Interviewer: The target is a bacterial endoribonuclease L-PSP: MSRDQERVQRIHSGGPWETEVGYSRAIRVGDRVLVSGTTAARGDDEPIPADAGQQARMAIETIATALEQAGAQLADVVRVRLFVVDLPVNGEAVLAAHGDTLGAVRPVISTLGVAALVDPRLKVEIEVEAIAGSGDVYEG

The starting antibody Fv is: VH: EVQLQESGPSLVKPSQTLSLTCSVTGDSITARKWNWIRKFPGNKLEYMGYILLEDNTYYNPSLKSRISITRDTSKNQYYLQLNSVTTEDTATYYCARQSSRYGFGYWGQGTTLTVSS VL: DVLMTQTPLSLPVSLGDQASISCRSSQSLDDSNVYTDFEWYLQKPGQSPKLLIYKISNRFSGVPDRFSGSGSGTDFTLKISRVEAEDLGVYYCFQYNPYSRTFGAGTKLELK

Predicted starting complex, target first:
């Protein structure tokens, strides 16, 4: 083991559930970044759009912020999991939102239908893994 | 190869809006931080801001009331708009791509913009 | 915002000299809550800025080993062990985190 311990950085978004439940928005260990399952929820009284594609875009924006705080960006995403309520109805819009934001990155992806999410208005939850710098293009 | 190219007017009058375009080839702009940086006469550099997504931007606090950075993914371009310019905004403007590992590895050639009556 | 103070602003040298450029931040760059980085750039006449050093001490690809970076906290140094003609230009330090991205004022390395 080197003189330094492997660096672990925990990113917090300030939500009350992070302390009460005991989780982090994101964790970075070395260059590896894990982002918790993320939805379009913004707060108790904030509206959540009915459209699953818009929900996916809002979740991806929140994920992008968490990655920035961990020193990474969407281009560094290597794995995506999409958890979709009523997949036959909502799946196409969610995949389109993924394609528009992360499609050029070409991460490994799982798309799964789920029975429910924590709030009945939510149609999609997204989790990602990133490796900082993995999205770089080497100069020739 | 990744290449960035700035374009826009070379002269803008005081109180007007400065507008510049960065055209990107060899990479998609959809998932990366795309930056604007300027160099003043006298060689000072100022970081201006970036765009990652339409609702994911960063602006230098000193410019926040005047700056807007936008993108058009169908053209693979991103844009700088700076409102209410003065002669103090005369500078060479650069677009740049940021790596999460090492910072700004790719820069445009720069475009000089003069603010004058 | 984090202010970066570079000294000297002008550094006259003879070829073959050792050169040393200092950068001091107004706040410690050590922060356990968010990712923070520190870099050095060189801009030669007629060119765009180019990355030399990232993460305080790592040389970017193609940068000769006569360049070295060091420092921590608020104090950072770039050293050139033997100045060559292609090293002339303006050197900038740069720090960034999610909330602040600032350059130093620059140090012009020039012949005596």
């Amino acid at each position: 083991m080197s003189r330094d311990q492997e660096r672990v950085q925990r990113i917090h978004s300030g939500g009350p559930w992070e302390t009460e439940v005991g989780y982090s928005r994101a964790i970075r260990v070395g260059d590896r970044v894990l982002v918790s399952g993320t939805t379009a929820a913004r707060g108790d009284d904030e509206p959540i759009p009915a459209d699953a594609g818009q929900q996916a875009r809002m979740a991806i924006e929140t994920i992008a912020t968490a990655l920035e705080q961990a020193g990474a960006q969407l281009a560094d995403v290597v794995r995506v999991r999409l958890f979709v309520v009523d997949l036959p109805v909502n799946g196409e819009a969610v995949l389109a939102a993924h394609g528009d934001t992360l499609g050029a990155v070409r991460p490994v992806i799982s798309t799964l239908g789920v029975a429910a999410l924590v709030d009945p208005r939510l149609k999609v939850e997204i989790e990602v893994e990133a490796i900082a710098g993995s999205g770089d293009v080497y100069e020739g | 190869e990744v290449q960035l190219q700035e374009s826009g007017p070379s002269l803008v009058k005081p109180s007007q809006t400065l507008s510049l375009t960065c055209s990107v080839t060899g990479d998609s702009i959809t998932a990366r931080k795309w930056n604007w940086i300027r160099k003043f006469p006298g060689n000072k550099l100022e970081y201006m801001g970036y765009i990652l997504l339409e609702d994911n931007t960063y602006y230098n606090p000193s410019l926040k009331s005047r700056i807007s950075i936008t993108r058009d993914t169908s053209k693979n371009q991103y844009y700088l708009q700076l409102n209410s310019v003065t002669t103090e905004d005369t500078a060479t403007y650069y677009c740049a791509r940021q790596s999460s590992r090492y910072g700004f590895g790719y820069w445009g050639q720069g475009t000089t913009l003069t603010v004058s009556s | 915002d984090v202010l970066m103070t570079q000294t000297p602003l002008s550094l006259p040298v003879s070829l073959g000299d050792q050169a040393s450029i200092s950068c001091r931040s107004s706040q410690s760059l050590d922060d356990s809550n968010v990712y923070t980085d520190f870099e050095w750039y060189l801009q030669k006449p007629g060119q765009s800025p180019k990355l030399l050093i990232y993460k305080i001490s790592n040389r970017f690809s193609g940068v000769p080993d006569r360049f070295s970076g060091s420092g921590s906290g608020t104090d950072f140094t770039l050293k050139i062990s033997r100045v060559e003609a292609e090293d002339l230009g303006v050197y900038y330090c740069f720090q960034y985190n999610p909330y602040s991205r600032t350059f130093g004022a620059g140090t012009k390395l020039e012949l005596k």

Where do they meet?

Designer: Mainly along the target's helical stretch from Glu61 to Asp76, and around Ala132 to Asp136. Antibody residues carry H: or L: for heavy or light chain, target residues have no prefix, and numbering is sequential along each chain. All structures and binding effects here come from computation, not experiment.

Interviewer: What do H:Arg101→Ser and L:Pro98→Tyr do together?

Designer: Predicted affinity increases, and this variant becomes the reference, the design that further changes build on. H:Arg101 rests against Gly133, whereas serine only grazes that area. L:Tyr98 keeps proline's contacts with Glu68 and Gln69 and adds Thr65, though L:Tyr99 loses its hydrogen bond to Gln69. Covering more helix may help, but neither change is isolated.

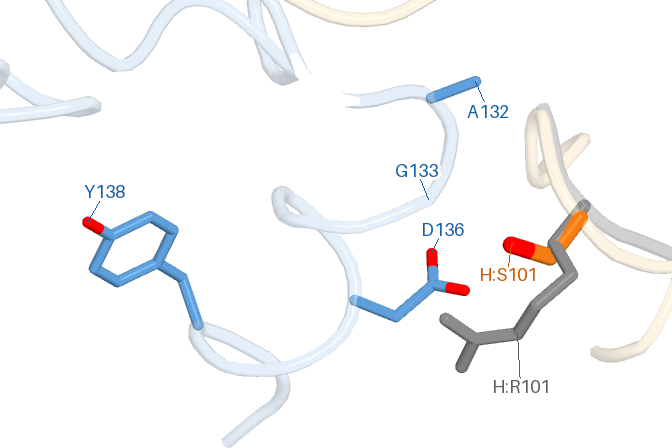
H:Arg101→Ser near Ala132, Gly133 and Asp136, with the old side chain gray, the new one orange and target residues blue. These views use one predicted model apiece and draw its polar contacts as dashes; the text counts only contacts that most of the models share.

Interviewer: And H:Arg32→Leu with H:Leu52→Ile?

Designer: The pair is predicted to impair binding. Leucine touches Asp136 but cannot replace arginine's hydrogen bond to the Gly135 backbone, while H:52 makes little contact either way. The antibody shifts, and H:Ala31 loses its hold on Leu74 and Ala75, which probably outweighs new polar contacts elsewhere.

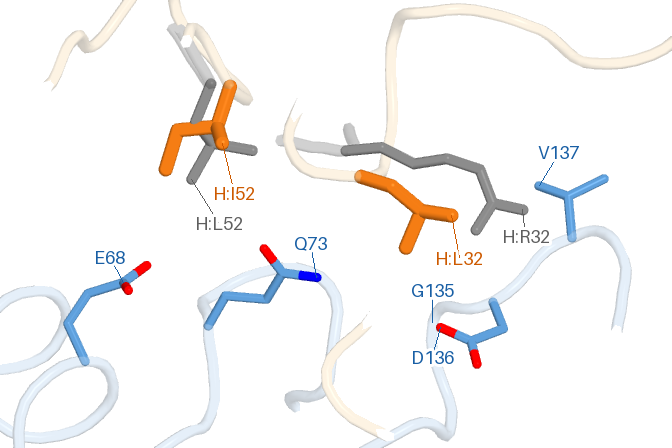
H:Arg32→Leu and H:Leu52→Ile near Glu68, Gly135 and Asp136, with the old binder laid onto the new pose.

Interviewer: What about H:Ala31→Ile alone?

Designer: Predicted affinity decreases. The backbone hydrogen bond with Ala75 survives, but isoleucine leans on Val105 instead of Leu74. A small side chain seems to fit better where the two backbones come so close.

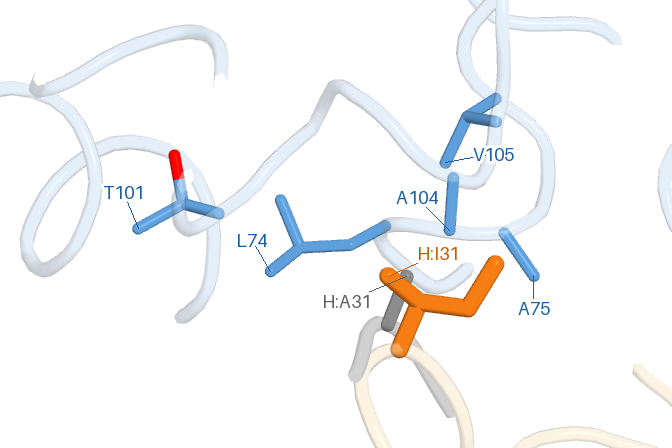
H:Ala31→Ile beside Leu74, Ala75 and Val105.

Interviewer: How does H:Tyr102→Arg fare?

Designer: Predicted binding is essentially unchanged, so the reference stays. Tyrosine lies against Asp136, while arginine hardly reaches it and forms no salt bridge despite its opposite charge. The ring's contact apparently contributes little.

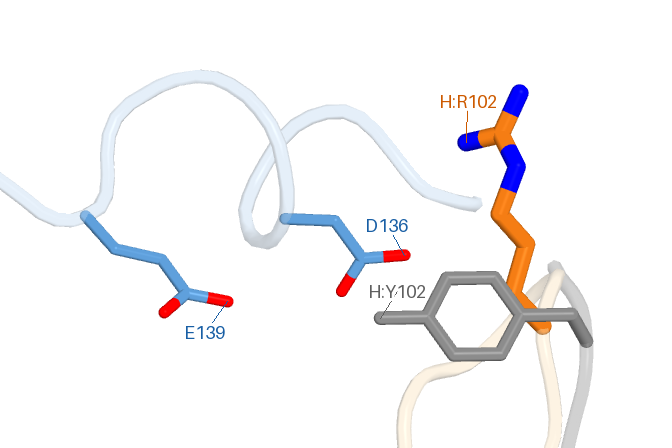
H:Tyr102→Arg with Asp136 and Glu139.

Interviewer: And H:Asp55→Glu?

Designer: It is predicted to improve binding and is carried forward. Aspartate sits near Glu61, a like charge. Glutamate does too, but it also packs against Glu61, hydrogen bonds to it through the backbone and reaches Arg42 for a salt bridge. H:Leu53 gains contact with Ile60, and H:Asn56 a backbone hydrogen bond to Glu61. The extra methylene may let the whole loop settle better, although H:Glu54 also nears Glu61.

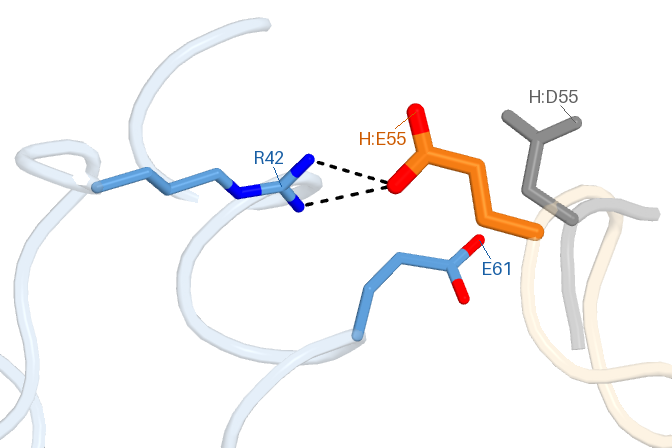
H:Asp55→Glu with Arg42 and Glu61.

Interviewer: What comes of H:Ser101→Phe plus L:Asn33→Arg?

Designer: A large decrease in predicted affinity. In the current reference, H:Ser101 hydrogen bonds to Asp136 through both side chain and backbone, and phenylalanine trades those bonds for contact with Gly133. L:33 remains peripheral. H:Arg97 gains a salt bridge to Asp136, but the Arg42 bridge and bonds from H:Asn56 to Glu61 disappear. The bulky ring is a plausible cause, though unproven.

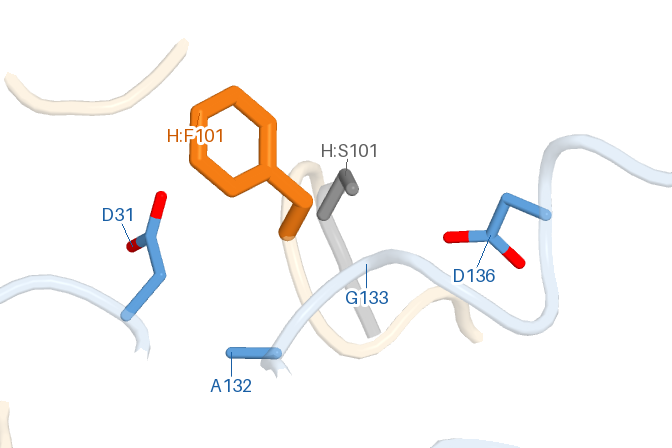
H:Ser101→Phe near Ala132, Gly133 and Asp136.

Interviewer: How about H:Leu53→Arg with H:Glu55→Leu?

Designer: They are predicted to impair binding severely. H:Leu53 nestles against Ile60, Glu61 and Leu74, a partly hydrophobic patch that arginine only skims. H:Leu55 keeps none of glutamate's contacts, and the pose moves. Exchanging the charged and nonpolar positions probably mismatches this loop with the surface.

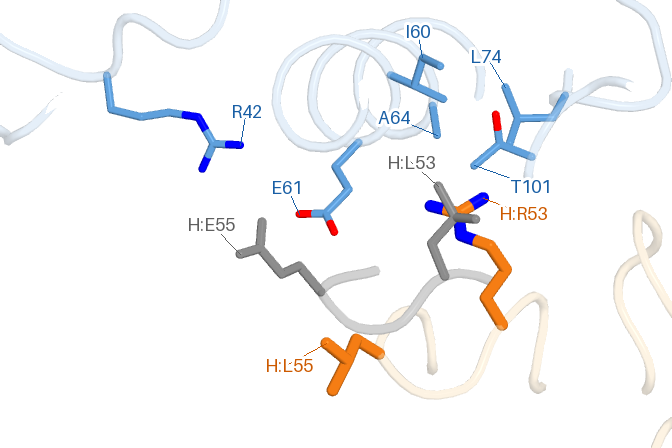
H:Leu53→Arg and H:Glu55→Leu with Arg42, Ile60, Glu61 and Leu74.

Interviewer: And H:Glu55→Gly with H:Ser100→Leu?

Designer: Predicted affinity decreases sharply. The variant has no reliable modelled placement, so its contacts are unknown. Glycine removes the side chain that meets Arg42 and Glu61, and leucine removes the hydroxyl that bonds to Gln73 and Asp76. Either loss could matter.

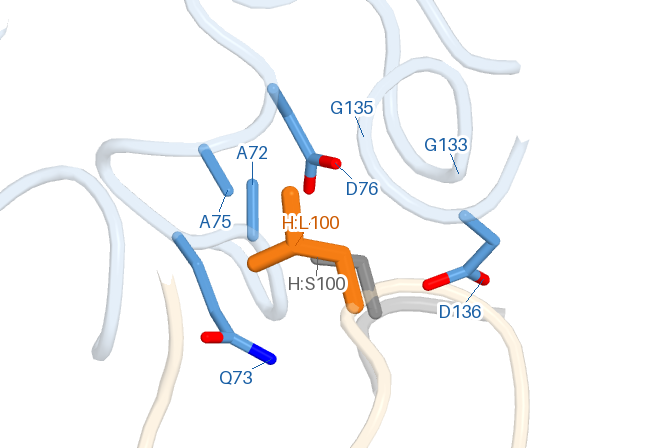
H:Ser100→Leu near Gln73, Asp76 and Asp136, with the variant laid onto the earlier design's pose.

Interviewer: What happens with H:Asn56→Gly and L:Tyr35→Phe?

Designer: Predicted affinity decreases. Phenylalanine preserves the ring's packing against Arg28, Ala70 and Gly71 and makes a backbone hydrogen bond with Gln69. Glycine, however, gives up asparagine's hydrogen bonds to Glu61 and Thr65, and its neighbors lose Ile60 and Arg42. That makes the heavy-chain change the likelier cause.

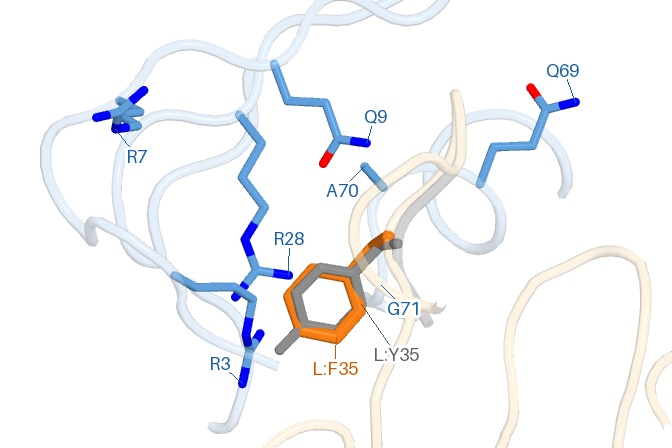
L:Tyr35→Phe among Arg28, Gln69, Ala70 and Gly71.

Interviewer: What does H:Ser101→Met do?

Designer: This single change is predicted to impair binding greatly. No trustworthy pose emerges, so the reason is an inference: methionine cannot reproduce serine's side-chain hydrogen bond to Asp136, and a large nonpolar group may suit this polar spot poorly. The phenylalanine variant fits that reading.

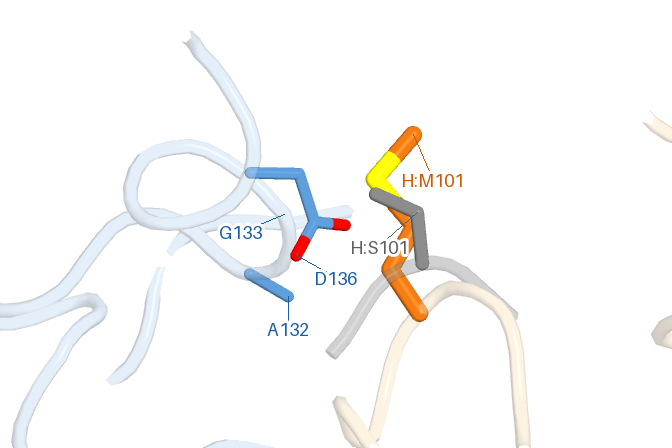
H:Ser101→Met near Ala132, Gly133 and Asp136, with the variant laid onto the earlier design's pose.

Interviewer: And H:Lys33→Ile together with L:Asn33→Asp?

Designer: Predicted affinity increases, and both enter the reference. Isoleucine keeps lysine's packing and backbone hydrogen bond with Gln73 but drops the salt bridge to Glu68, which gains a hydrogen bond from H:Tyr50. L:Asp33 only brushes Gln9, Arg10 and Ile11. H:Glu55 also loses its Arg42 bridge, so neither bridge seems essential. The contacts don't clearly explain the gain or assign it to either change.

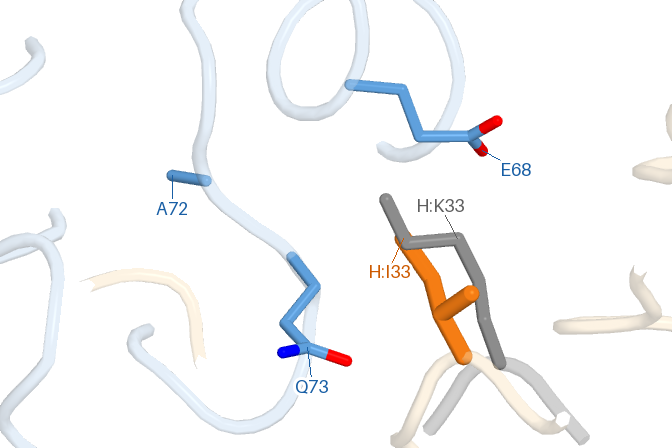
H:Lys33→Ile beside Glu68, Ala72 and Gln73.

Interviewer: What about L:Phe38→Trp?

Designer: Predicted affinity holds about level, and phenylalanine stays. Neither ring makes lasting contact with the target, which probably explains the indifference.

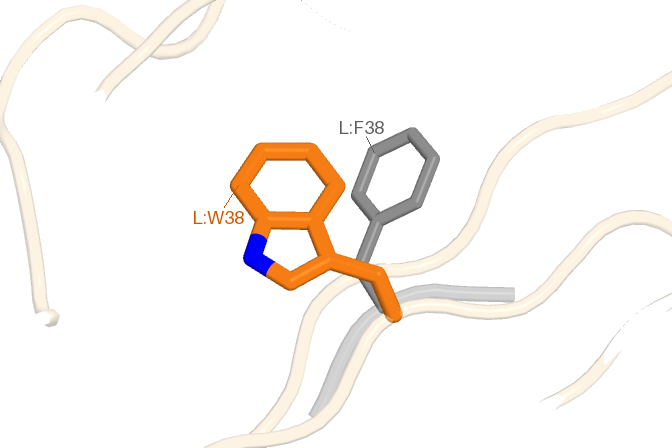
L:Phe38→Trp, with no target residue close enough to be drawn.

Interviewer: How do L:Asp30→Gln and L:Tyr98→Leu fare?

Designer: The variant is predicted to impair binding. Glutamine loses aspartate's hydrogen bond to the Met1 backbone. Leucine still meets Glu68 and Gln69 but, like the original proline, misses Thr65. Tyrosine's reach may matter, although several polar contacts also rearrange elsewhere.

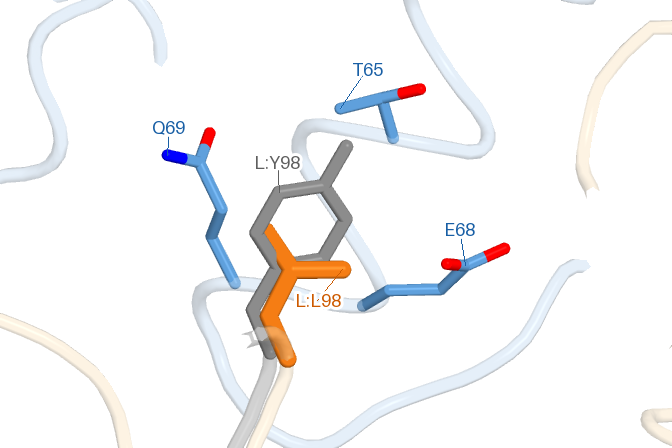
L:Tyr98→Leu with Thr65, Glu68 and Gln69.

Interviewer: And H:Asn56→Arg?

Designer: Predicted affinity decreases. Arginine forms a salt bridge with Glu68 but gives up the hydrogen bonds to Thr65 and the Glu61 backbone, and H:Leu52 loses contact with Glu68. Asparagine's short, well-placed amide appears more useful than a complementary charge.

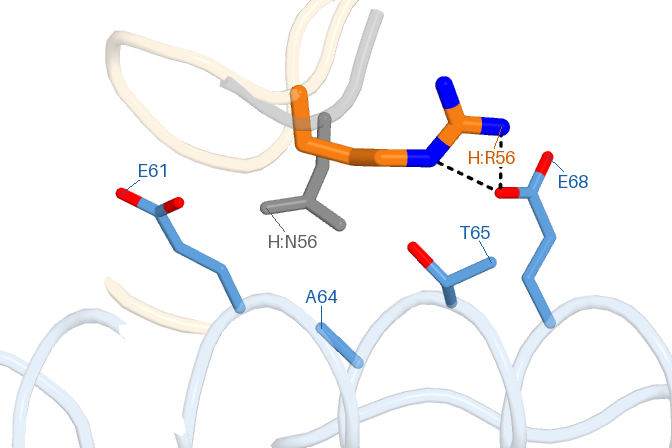
H:Asn56→Arg near Glu61, Thr65 and Glu68.

Interviewer: What about H:Asn56→Leu with L:Tyr98→Val?

Designer: Together they are predicted to impair binding. H:Leu56 touches Glu61, but its side chain cannot hydrogen bond, and L:Val98 reaches only Glu68 and Gln69. Thr65 thus loses both partners, a likely cost that added contacts with Ala64 and Glu68 elsewhere do not repay.

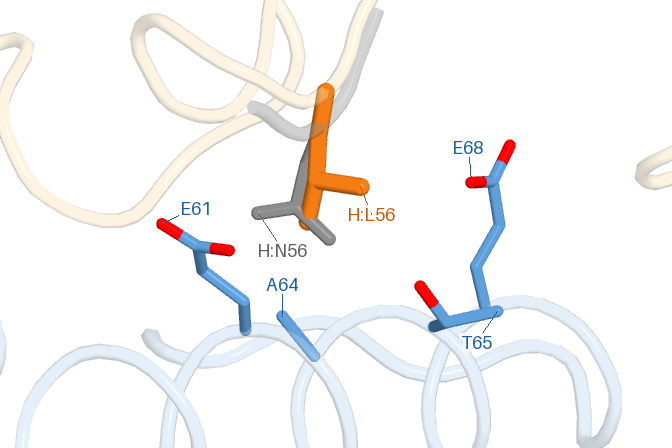
H:Asn56→Leu near Glu61, Ala64, Thr65 and Glu68.

Interviewer: Which design comes out best overall?

Designer: The one carrying H:Lys33→Ile, H:Asp55→Glu, H:Arg101→Ser, L:Asn33→Asp and L:Pro98→Tyr. Its predicted affinity is far above the starting design's, and its interface is modelled with confidence.

Its sequence is: VH: EVQLQESGPSLVKPSQTLSLTCSVTGDSITARIWNWIRKFPGNKLEYMGYILLEENTYYNPSLKSRISITRDTSKNQYYLQLNSVTTEDTATYYCARQSSSYGFGYWGQGTTLTVSS VL: DVLMTQTPLSLPVSLGDQASISCRSSQSLDDSDVYTDFEWYLQKPGQSPKLLIYKISNRFSGVPDRFSGSGSGTDFTLKISRVEAEDLGVYYCFQYNYYSRTFGAGTKLELK

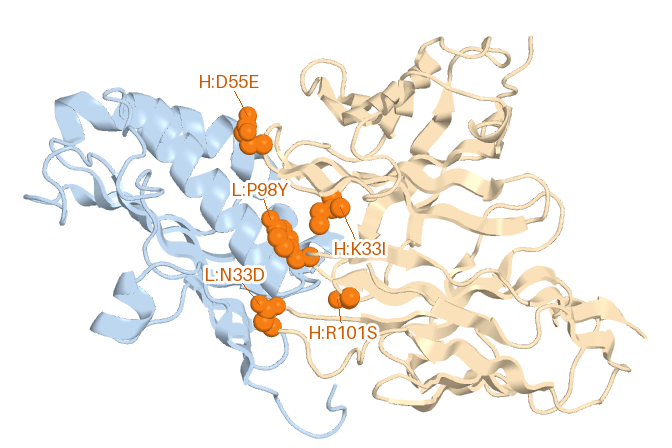
The final complex, with the target pale blue, the binder pale orange and side chains that differ from the start as orange spheres.

Interviewer: So what does this target want from a binder?

Designer: The predictions favor small side chains and well-placed hydrogen bonds at the center. H:Ala31 pairs with the Ala75 backbone, H:Ser100 bonds to Gln73 and Asp76, and H:Asn56 to Glu61 and Thr65. H:Arg32 engages Gly135 and Asp136, with serine preferred nearby at H:101.

Around these, they favor nonpolar H:Leu53 against Leu74, glutamate over aspartate at H:55, and aromatic rings at L:35, against Arg28, Ala70 and Gly71, and at L:98, across Thr65, Glu68 and Gln69. Isoleucine at H:33 is favored together with aspartate at L:33. The preferences at H:31, H:55, H:56 and H:101 rest on single changes, while the others are less certain.

The predictions argue against extra bulk at H:31, large hydrophobic side chains at H:101 and probably H:100, and trading the hydrogen bonds of H:Asn56 for a salt bridge, however acidic that helix looks.